# Tuning a nanobody against a Bifidobacterium glycosyl transferase

The target was a family 2 glycosyl transferase from Bifidobacterium, possibly a single domain of it.

Target sequence: MLEWIKKNIKNLIWKIRNRNNDTTIVNGSFPIQKVTVGDYSYGRLKVVAFGMPNERLVIGRYCSIADDVVFLLGGGHSLDTFSTFPVSAKIFGVPSSICKGPIEIEDDVWIGYRATILSGVHIGRGAVVAAGALVNKDVPAYSIVGGVPARIIRKRISEELITSAIEVDYSNITPQLIKANRKLFTNRVTDKELQEIKVLTVKNANSNKIE

Starting nanobody, numbered sequentially along the chain: QVQLQESGGGLVQAGGSLRLSCAASGNIFKQYTMGWYRQAPGKERELVASITRFGRADYADSVKGRFTISRDNAKNTVYLQMNSLKPEDTAVYYCAASPYSFRALRSGEGKPLVYWGQGTQVTVSS

Folding the sequences together gives this model.
Amino acid sequence: MLEWIKKNIKNLIWKIRNRNNDTTIVNGSFPIQKVTVGDYSYGRLKVVAFGMPNERLVIGRYCSIADDVVFLLGGGHSLDTFSTFPVSAKIFGVPSSICKGPIEIEDDVWIGYRATILSGVHIGRGAVVAAGALVNKDVPAYSIVGGVPARIIRKRISEELITSAIEVDYSNITPQLIKANRKLFTNRVTDKELQEIKVLTVKNANSNKIE
Amino acid sequence: QVQLQESGGGLVQAGGSLRLSCAASGNIFKQYTMGWYRQAPGKERELVASITRFGRADYADSVKGRFTISRDNAKNTVYLQMNSLKPEDTAVYYCAASPYSFRALRSGEGKPLVYWGQGTQVTVSS
Repeated sequence: MLEWIKKNIKNLIWKIRNRNNDTTIVNGSFPIQKVTVGDYSYGRLKVVAFGMPNERLVIGRYCSIADDVVFLLGGGHSLDTFSTFPVSAKIFGVPSSICKGPIEIEDDVWIGYRATILSGVHIGRGAVVAAGALVNKDVPAYSIVGGVPARIIRKRISEELITSAIEVDYSNITPQLIKANRKLFTNRVTDKELQEIKVLTVKNANSNKIE
Repeated sequence: QVQLQESGGGLVQAGGSLRLSCAASGNIFKQYTMGWYRQAPGKERELVASITRFGRADYADSVKGRFTISRDNAKNTVYLQMNSLKPEDTAVYYCAASPYSFRALRSGEGKPLVYWGQGTQVTVSS
């Protein structure tokens, strides 16, 4: 009963804090204060925390997180001591899980079904993580990675387009802007589309000032 | 279009401290990774510290434990607190901004897009 009430309160707090995106908590065990999600991202989040103070997950805007994706915020063991057994934690009650730093997911990232993302990883804007991949290293912007461990398969778009796309201000792309410019956001992208998007996001910044 | 302006450089005795500031104009500060590079005479410009738009800091091995990077998004300013300065830290220090993570750029992926400040001289006397 009490654990059920705590879980429902946590889920409610999550929905309030995340009213501008479409993410949910798969289970109530992760500390929601360690996770930040940008606007319009979606997914059912599985986040595993290990109790260390530097554990953090940040997800940007317009991210697509498929089902059964797991974010491991730590859980490493020492490899240069006598044993990999966590003696400090299990014998002496002193937490010793290794966290390699925050997980950072930039805007417009697609993480496929059952991928696993390890602590300390930065996934660049517009990248794609293939289904089932184990991501233990940074993923460059607009790269497609896959496998166990994940490696670069190819760039999603040409290098010329990446240079322009990386400068787009995603904070000024709203559903209203997209609705007003459907073909621009659904057609095959070229430099023309990117320049038009850049112009529109500057105009939208001026009209989205706080009321 | 993007303007970065450094301040806080100067002459300091070895073991001393300085705090560098970099003010950014425009809307880029909140969206970009910010960093400090330095260039000593006759040497290549090198990354000293960076901080992502999400707040993750990374440091060169030569400055770990002595330098701290921070950012104040309300003031559009990034700082480099430099403690325990050594003569080897003498260089022109440049503020930099990029939509890329500087850690990913050091891995050799893609063409870097980096905006530079004018630089501020730091001189550490023995």

All structures here were generated by computer, and the effects on binding were predicted from them rather than measured.

## CDR2 and the target's acidic patch

Relative to the starting design, R53Y made the predicted interaction with the target far weaker. The binder's R53, in CDR2, had formed salt bridges with target E106 and D107, and with tyrosine there the nanobody could not be placed reliably. A neutral ring cannot balance those negative charges, which probably explains the loss. The starting design remained the running best.

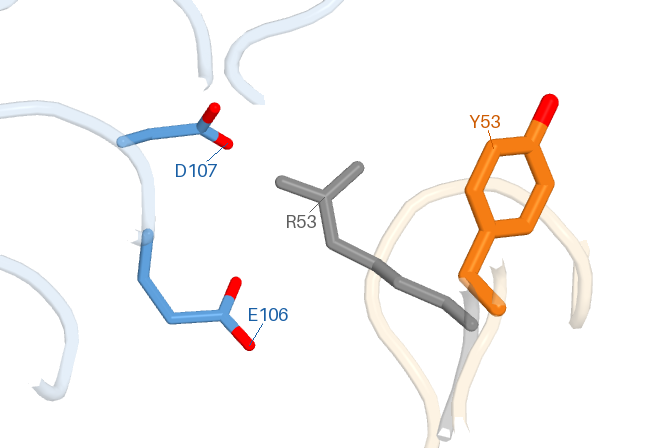
R53Y laid onto the earlier pose, with the old side chain in gray, the new one in orange and target E106 and D107 in blue. Throughout, dashed lines are the polar contacts of just the one model drawn; the text follows the consensus of the predictions, so the two can differ.

## CDR1 and CDR3 along the helix

The next variant, Y32H+P99G, appeared to leave modeled binding about the same. In CDR1, Y32 had only grazed target E167, and histidine likewise just brushed that residue and its helix neighbor I166. In CDR3, P99 had rested against target I166, whereas glycine hardly reached it.

The binder's L113 also lost contact with target E167, but its T52, R56 and Y100 gained contacts with target H122, D138 and P140, respectively. Gains and losses may have canceled out. Neither replacement was kept.

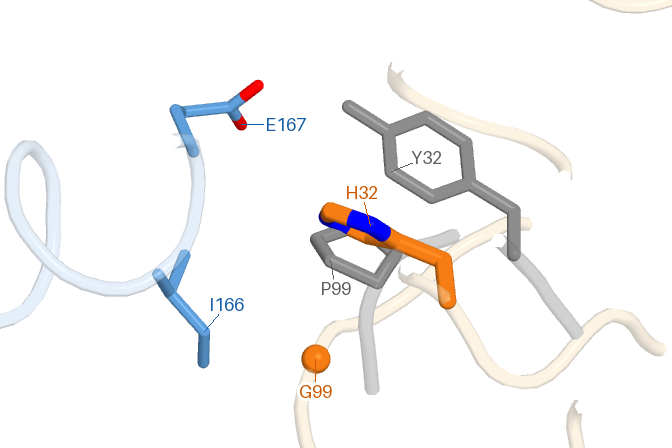
Y32H+P99G beside target I166 and E167.

## Side chains facing the target's carboxylates

When T52R+R53S+Y115E went into the binder, predicted affinity fell steeply. In CDR2, T52 had hydrogen-bonded to target E104 and R53 had paired with the acidic patch, while Y115 in CDR3 had hydrogen-bonded to target E167.

No dependable pose emerged, and the variant was dropped. Losing R53 was a likely contributor, and a glutamate facing target E167 could have added repulsion, but the three effects could not be separated.

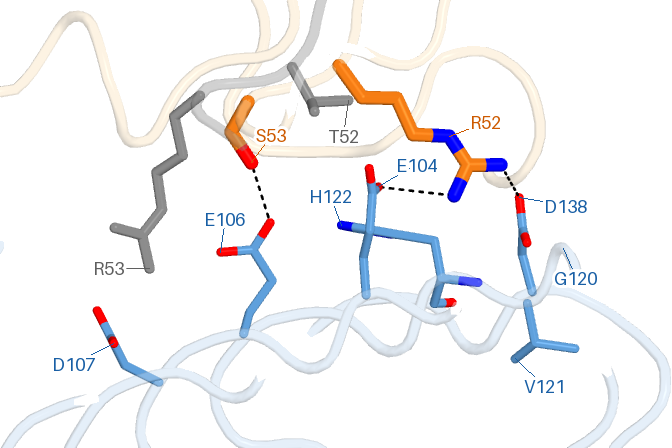
T52R+R53S among target residues including E104, E106, D107 and H122.

Against the target, the R103S+A104E variant was predicted to perform better than the running best. In CDR3, R103 had made a salt bridge with target D138 and a hydrogen bond to the backbone of target G120, while serine only skimmed D138. Next door, the binder's A104 had made little contact, but glutamate lay against target P140 and hydrogen-bonded to the backbone of A141.

The binder's R56 picked up a salt bridge to target D138, perhaps making R103 dispensable, although its Y100 lost contact with target A141. Both replacements were carried forward, and the credit belongs to the pair.

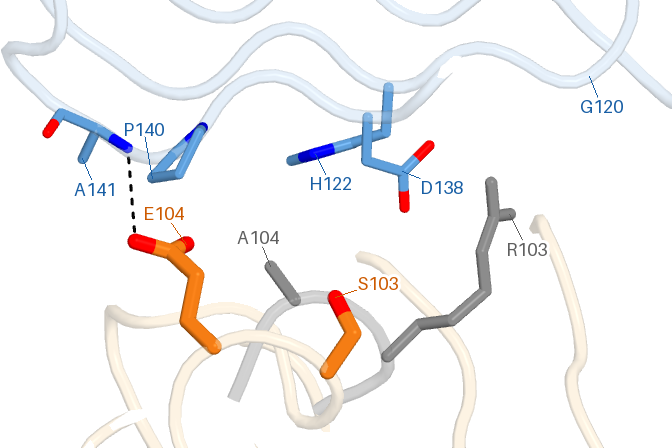
R103S+A104E with target G120, H122, D138, P140 and A141.

## CDR1 behind the contact surface

The sequence containing T33S bound the target more tightly in the prediction. Neither threonine nor serine at this CDR1 position touched the target consistently, so direct contacts did not explain the gain. Elsewhere, binder T52 settled against target H122, and binder Y100 regained target A141. Removing a methyl group may have let the neighboring loops sit differently. T33S joined the running best.

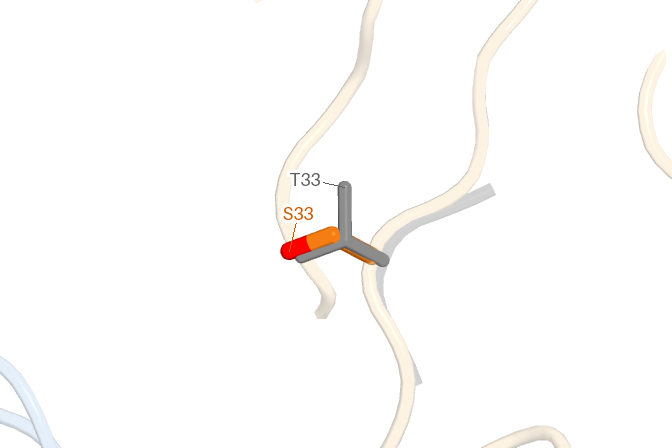
T33S, with no target residue close enough to be drawn.

## CDR3 beside target H122 and D138

Relative to the running best, S101R weakened the computed interaction. The binder's serine had only brushed target H122, whereas arginine lay against it and formed a salt bridge with target D138. Binder R56 also gained contact with target G120.

However, binder S103 lost the hydrogen bond it had by then formed to target D138, and binder Y100 lost contact with target I162. The long arginine may have disturbed its neighbors to reach an aspartate that already had partners. Serine stayed.

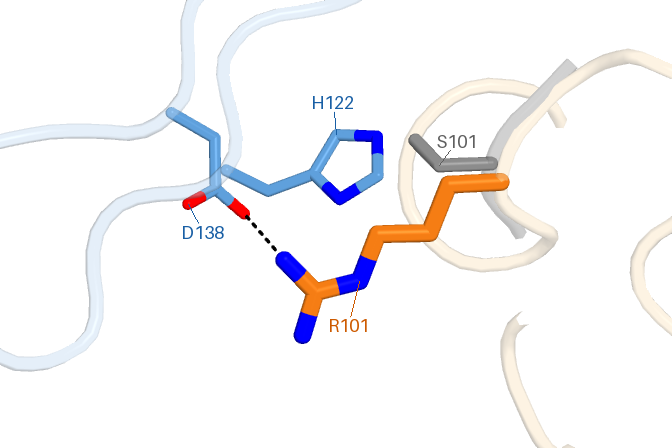
S101R beside target H122 and D138.

## The aromatic side chains of CDR2 and CDR3

Modeled next was F54K+K111N, which appeared to impair binding severely. In CDR2, F54 had lain across target V58, E104 and E106, with a backbone hydrogen bond to the target's R56. In CDR3, K111 had made only glancing contact with target E159, E160 and T163.

The variant found no convincing pose and was discarded. F54K was the likelier culprit, though it was not tested alone. Even beside acidic residues, a flat ring covering valine and the carbon stems of glutamates may be worth more than a positive charge.

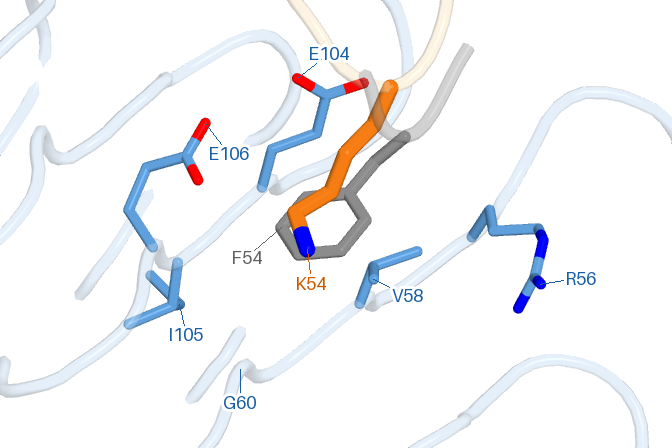
F54K with target residues including R56, V58, E104 and E106.

Putting Y100N into the binder made predicted affinity fall sharply. This CDR3 tyrosine had nestled against target A141, I162 and I166, a hydrophobic patch. Asparagine instead hydrogen-bonded to the backbone of A141, and the pose shifted.

Binder S101 gained contacts with target H122 and D138, but the binder's E104 lost its hydrogen bond to target A141 and its L113 left target E167. The new polar contacts apparently could not make up for a ring covering nonpolar surface, so the running best was unchanged.

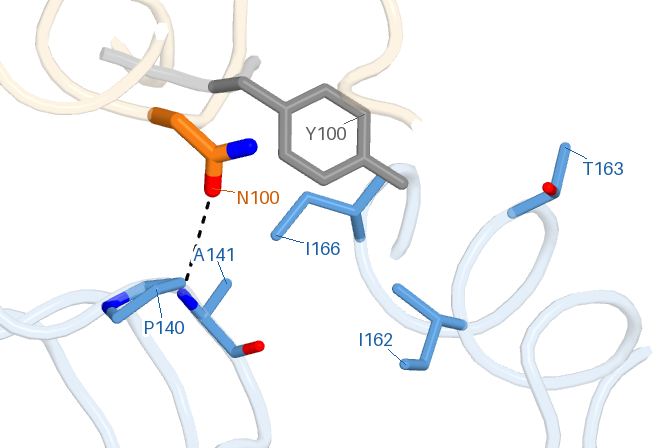
Y100N with target P140, A141, I162, T163 and I166.

## Contacts across the binding face

The R53Y+P99K+L113Q variant was predicted to perform far worse than the running best. It removed the salt bridges from binder R53 to target E106 and D107, and put polar side chains where CDR3's P99 and L113 had leaned on target I166 and E167. Its placement was uncertain, and it was set aside. Because R53Y alone had already been very damaging, the result said little about the other two replacements.

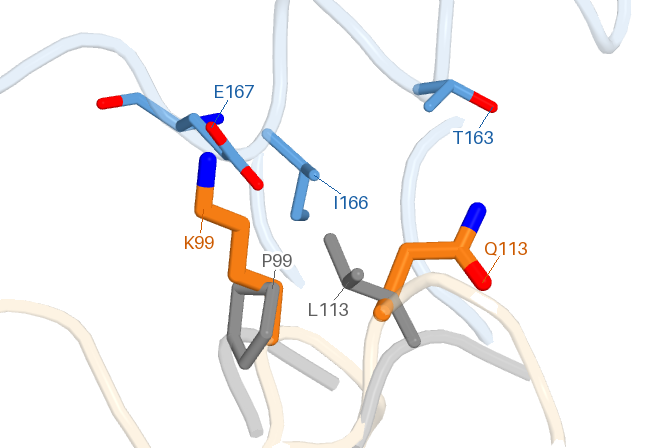
P99K+L113Q laid onto the earlier pose, near target T163, I166 and E167.

The sequence containing Q31K+T52K+E104W was computed to bind much more loosely. In the running best, binder Q31 had hydrogen-bonded to target R125, and binder T52 had hydrogen-bonded to target E104 while touching H122. The binder's own E104 had held target P140 and the backbone of A141.

Lysine near target R125 might have been repelled, and the other two side chains might have been too bulky. Without a trustworthy pose, these remained guesses. None of the three was kept.

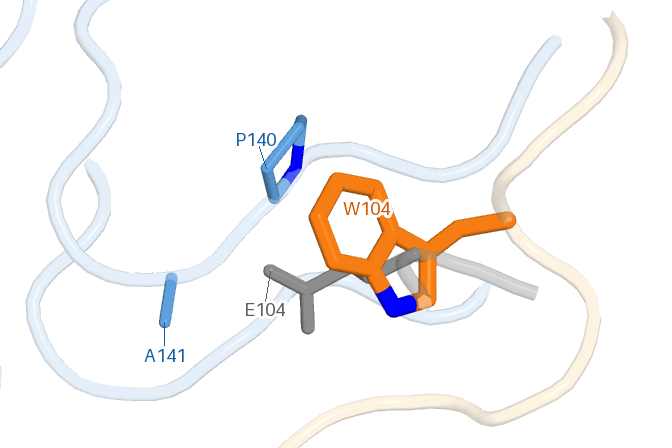
The binder's E104W laid onto the earlier pose, beside target P140 and A141.

## CDR3 at the hydrophobic patch

Relative to the running best, G55S+Y100F+E104Q made the predicted interaction stronger. Position 55 in CDR2 stayed at the fringe, with serine just grazing target E104. Phenylalanine covered target A141, I162 and I166 as tyrosine had. Glutamine kept the contact with target P140 and the hydrogen bond to the backbone of A141, neither of which requires a charge.

Binder E109 also came to rest against target K155, though close to the like-charged E159. This variant alone could not show which replacement helped, and all three entered the running best.

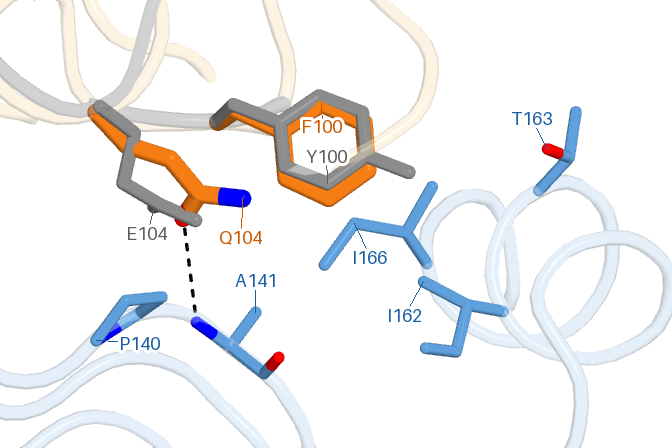
The binder's Y100F+E104Q with target P140, A141, I162, T163 and I166.

The model of A57P+F100Y+Q104E suggested impaired binding. Position 57 in CDR2 had no lasting target contact as either alanine or proline. The two CDR3 reversions preserved their local contacts, with tyrosine on the hydrophobic patch and glutamate at target P140 and A141, but binder E109 drew away from target K155 and E159. Either reversion, or proline's constraint on the backbone, could have been responsible. The variant was not adopted.

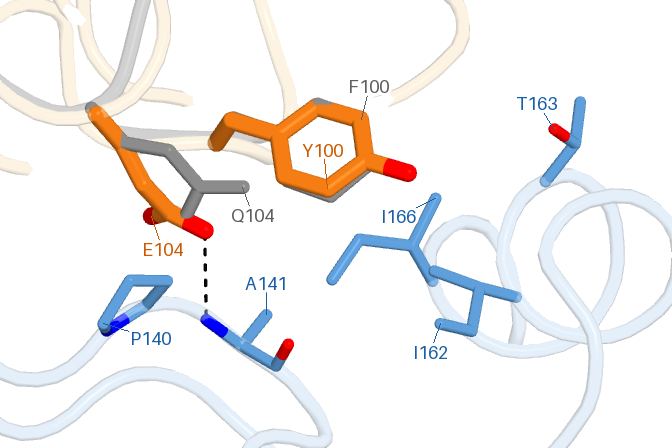
F100Y+Q104E with target P140, A141, I162, T163 and I166.

When F100Y went into the binder alone, predicted affinity fell. Both rings touched target A141, I162 and I166, but with tyrosine, binder E109 lost its packing against target P140 and K155 and moved away from E159.

This comparison isolated a single hydroxyl group and suggested that Y100F had contributed to the earlier gain. A hydroxyl may be costly to bury against a nonpolar patch, or may nudge the rest of the loop. Phenylalanine was retained.

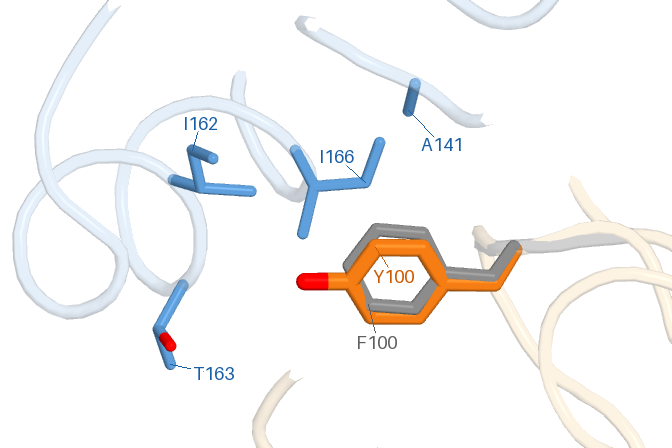
F100Y against target A141, I162, T163 and I166.

Against the target, the F100W variant performed far worse in the model than the running best. Tryptophan still reached target I162 and I166 but lost A141, and the binder's Y32 and Y115 both lost hydrogen bonds to target E167. The larger ring system probably fitted poorly and unsettled its neighbors along the helix. It was not carried forward.

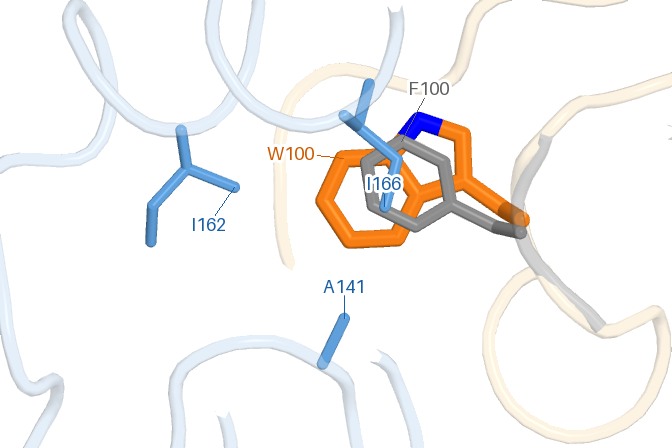
F100W against target A141, I162 and I166.

The sequence containing F100P was predicted to bind far more loosely. Where phenylalanine had covered the hydrophobic patch, proline only skimmed target E106, H122 and I166. Binder Q104 lost its hold on target P140 and A141, and binder E109 also left P140. Proline likely both lacked the necessary reach and reshaped CDR3, so F100 stayed.

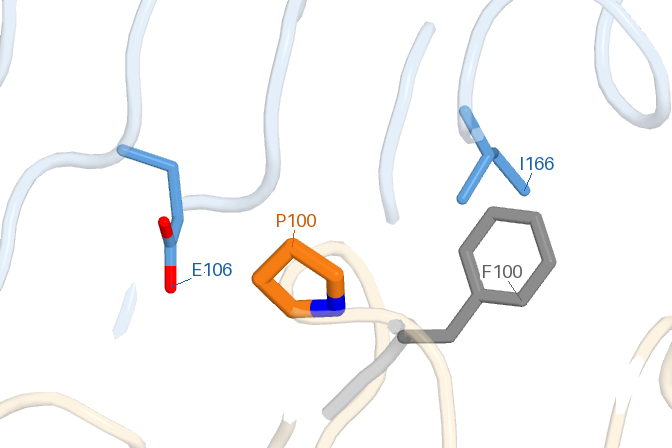
F100P near target E106 and I166, with the old binder laid onto the new pose.

## The whole interface

The best design overall carried T33S+G55S+Y100F+R103S+A104Q. It was predicted to bind far better than the starting nanobody, and its interface was modeled with confidence.

Final sequence: QVQLQESGGGLVQAGGSLRLSCAASGNIFKQYSMGWYRQAPGKERELVASITRFSRADYADSVKGRFTISRDNAKNTVYLQMNSLKPEDTAVYYCAASPFSFSQLRSGEGKPLVYWGQGTQVTVSS

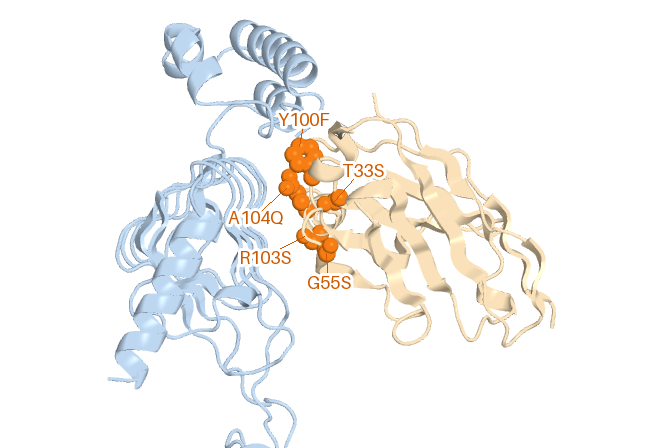
The final complex, with the target in pale blue, the binder in pale orange and side chains that differ from the start as orange spheres.

## What this target wants from a binder

In CDR2, the predictions favor arginine at 53 to pair with target E106 and D107, and phenylalanine at 54 to cover target V58 and the nearby glutamates. The binder's compact T52 hydrogen-bonds to target E104, while its R56 reaches target D138 and the backbone of G120.

In CDR3, they favor a medium-sized nonpolar ring at 100 against target A141, I162 and I166. Phenylalanine led, tyrosine came next, and asparagine, tryptophan and proline fared much worse. The best model also has small polar serines at 101 and 103, and glutamine at 104 to reach the backbone of target A141. The binder's P99 and L113 rest on the target helix, its Y32 and Y115 hydrogen-bond to target E167, and serine at 33 seems to help indirectly.

The predictions argue against swapping the binder's R53 for a neutral residue or crowding position 101 with arginine. More tentatively, since these came only in combinations, they disfavor long charged side chains at 52 and 54. An added salt bridge or hydrogen bond did not guarantee better predicted binding, so each is worth weighing against the contacts it displaces.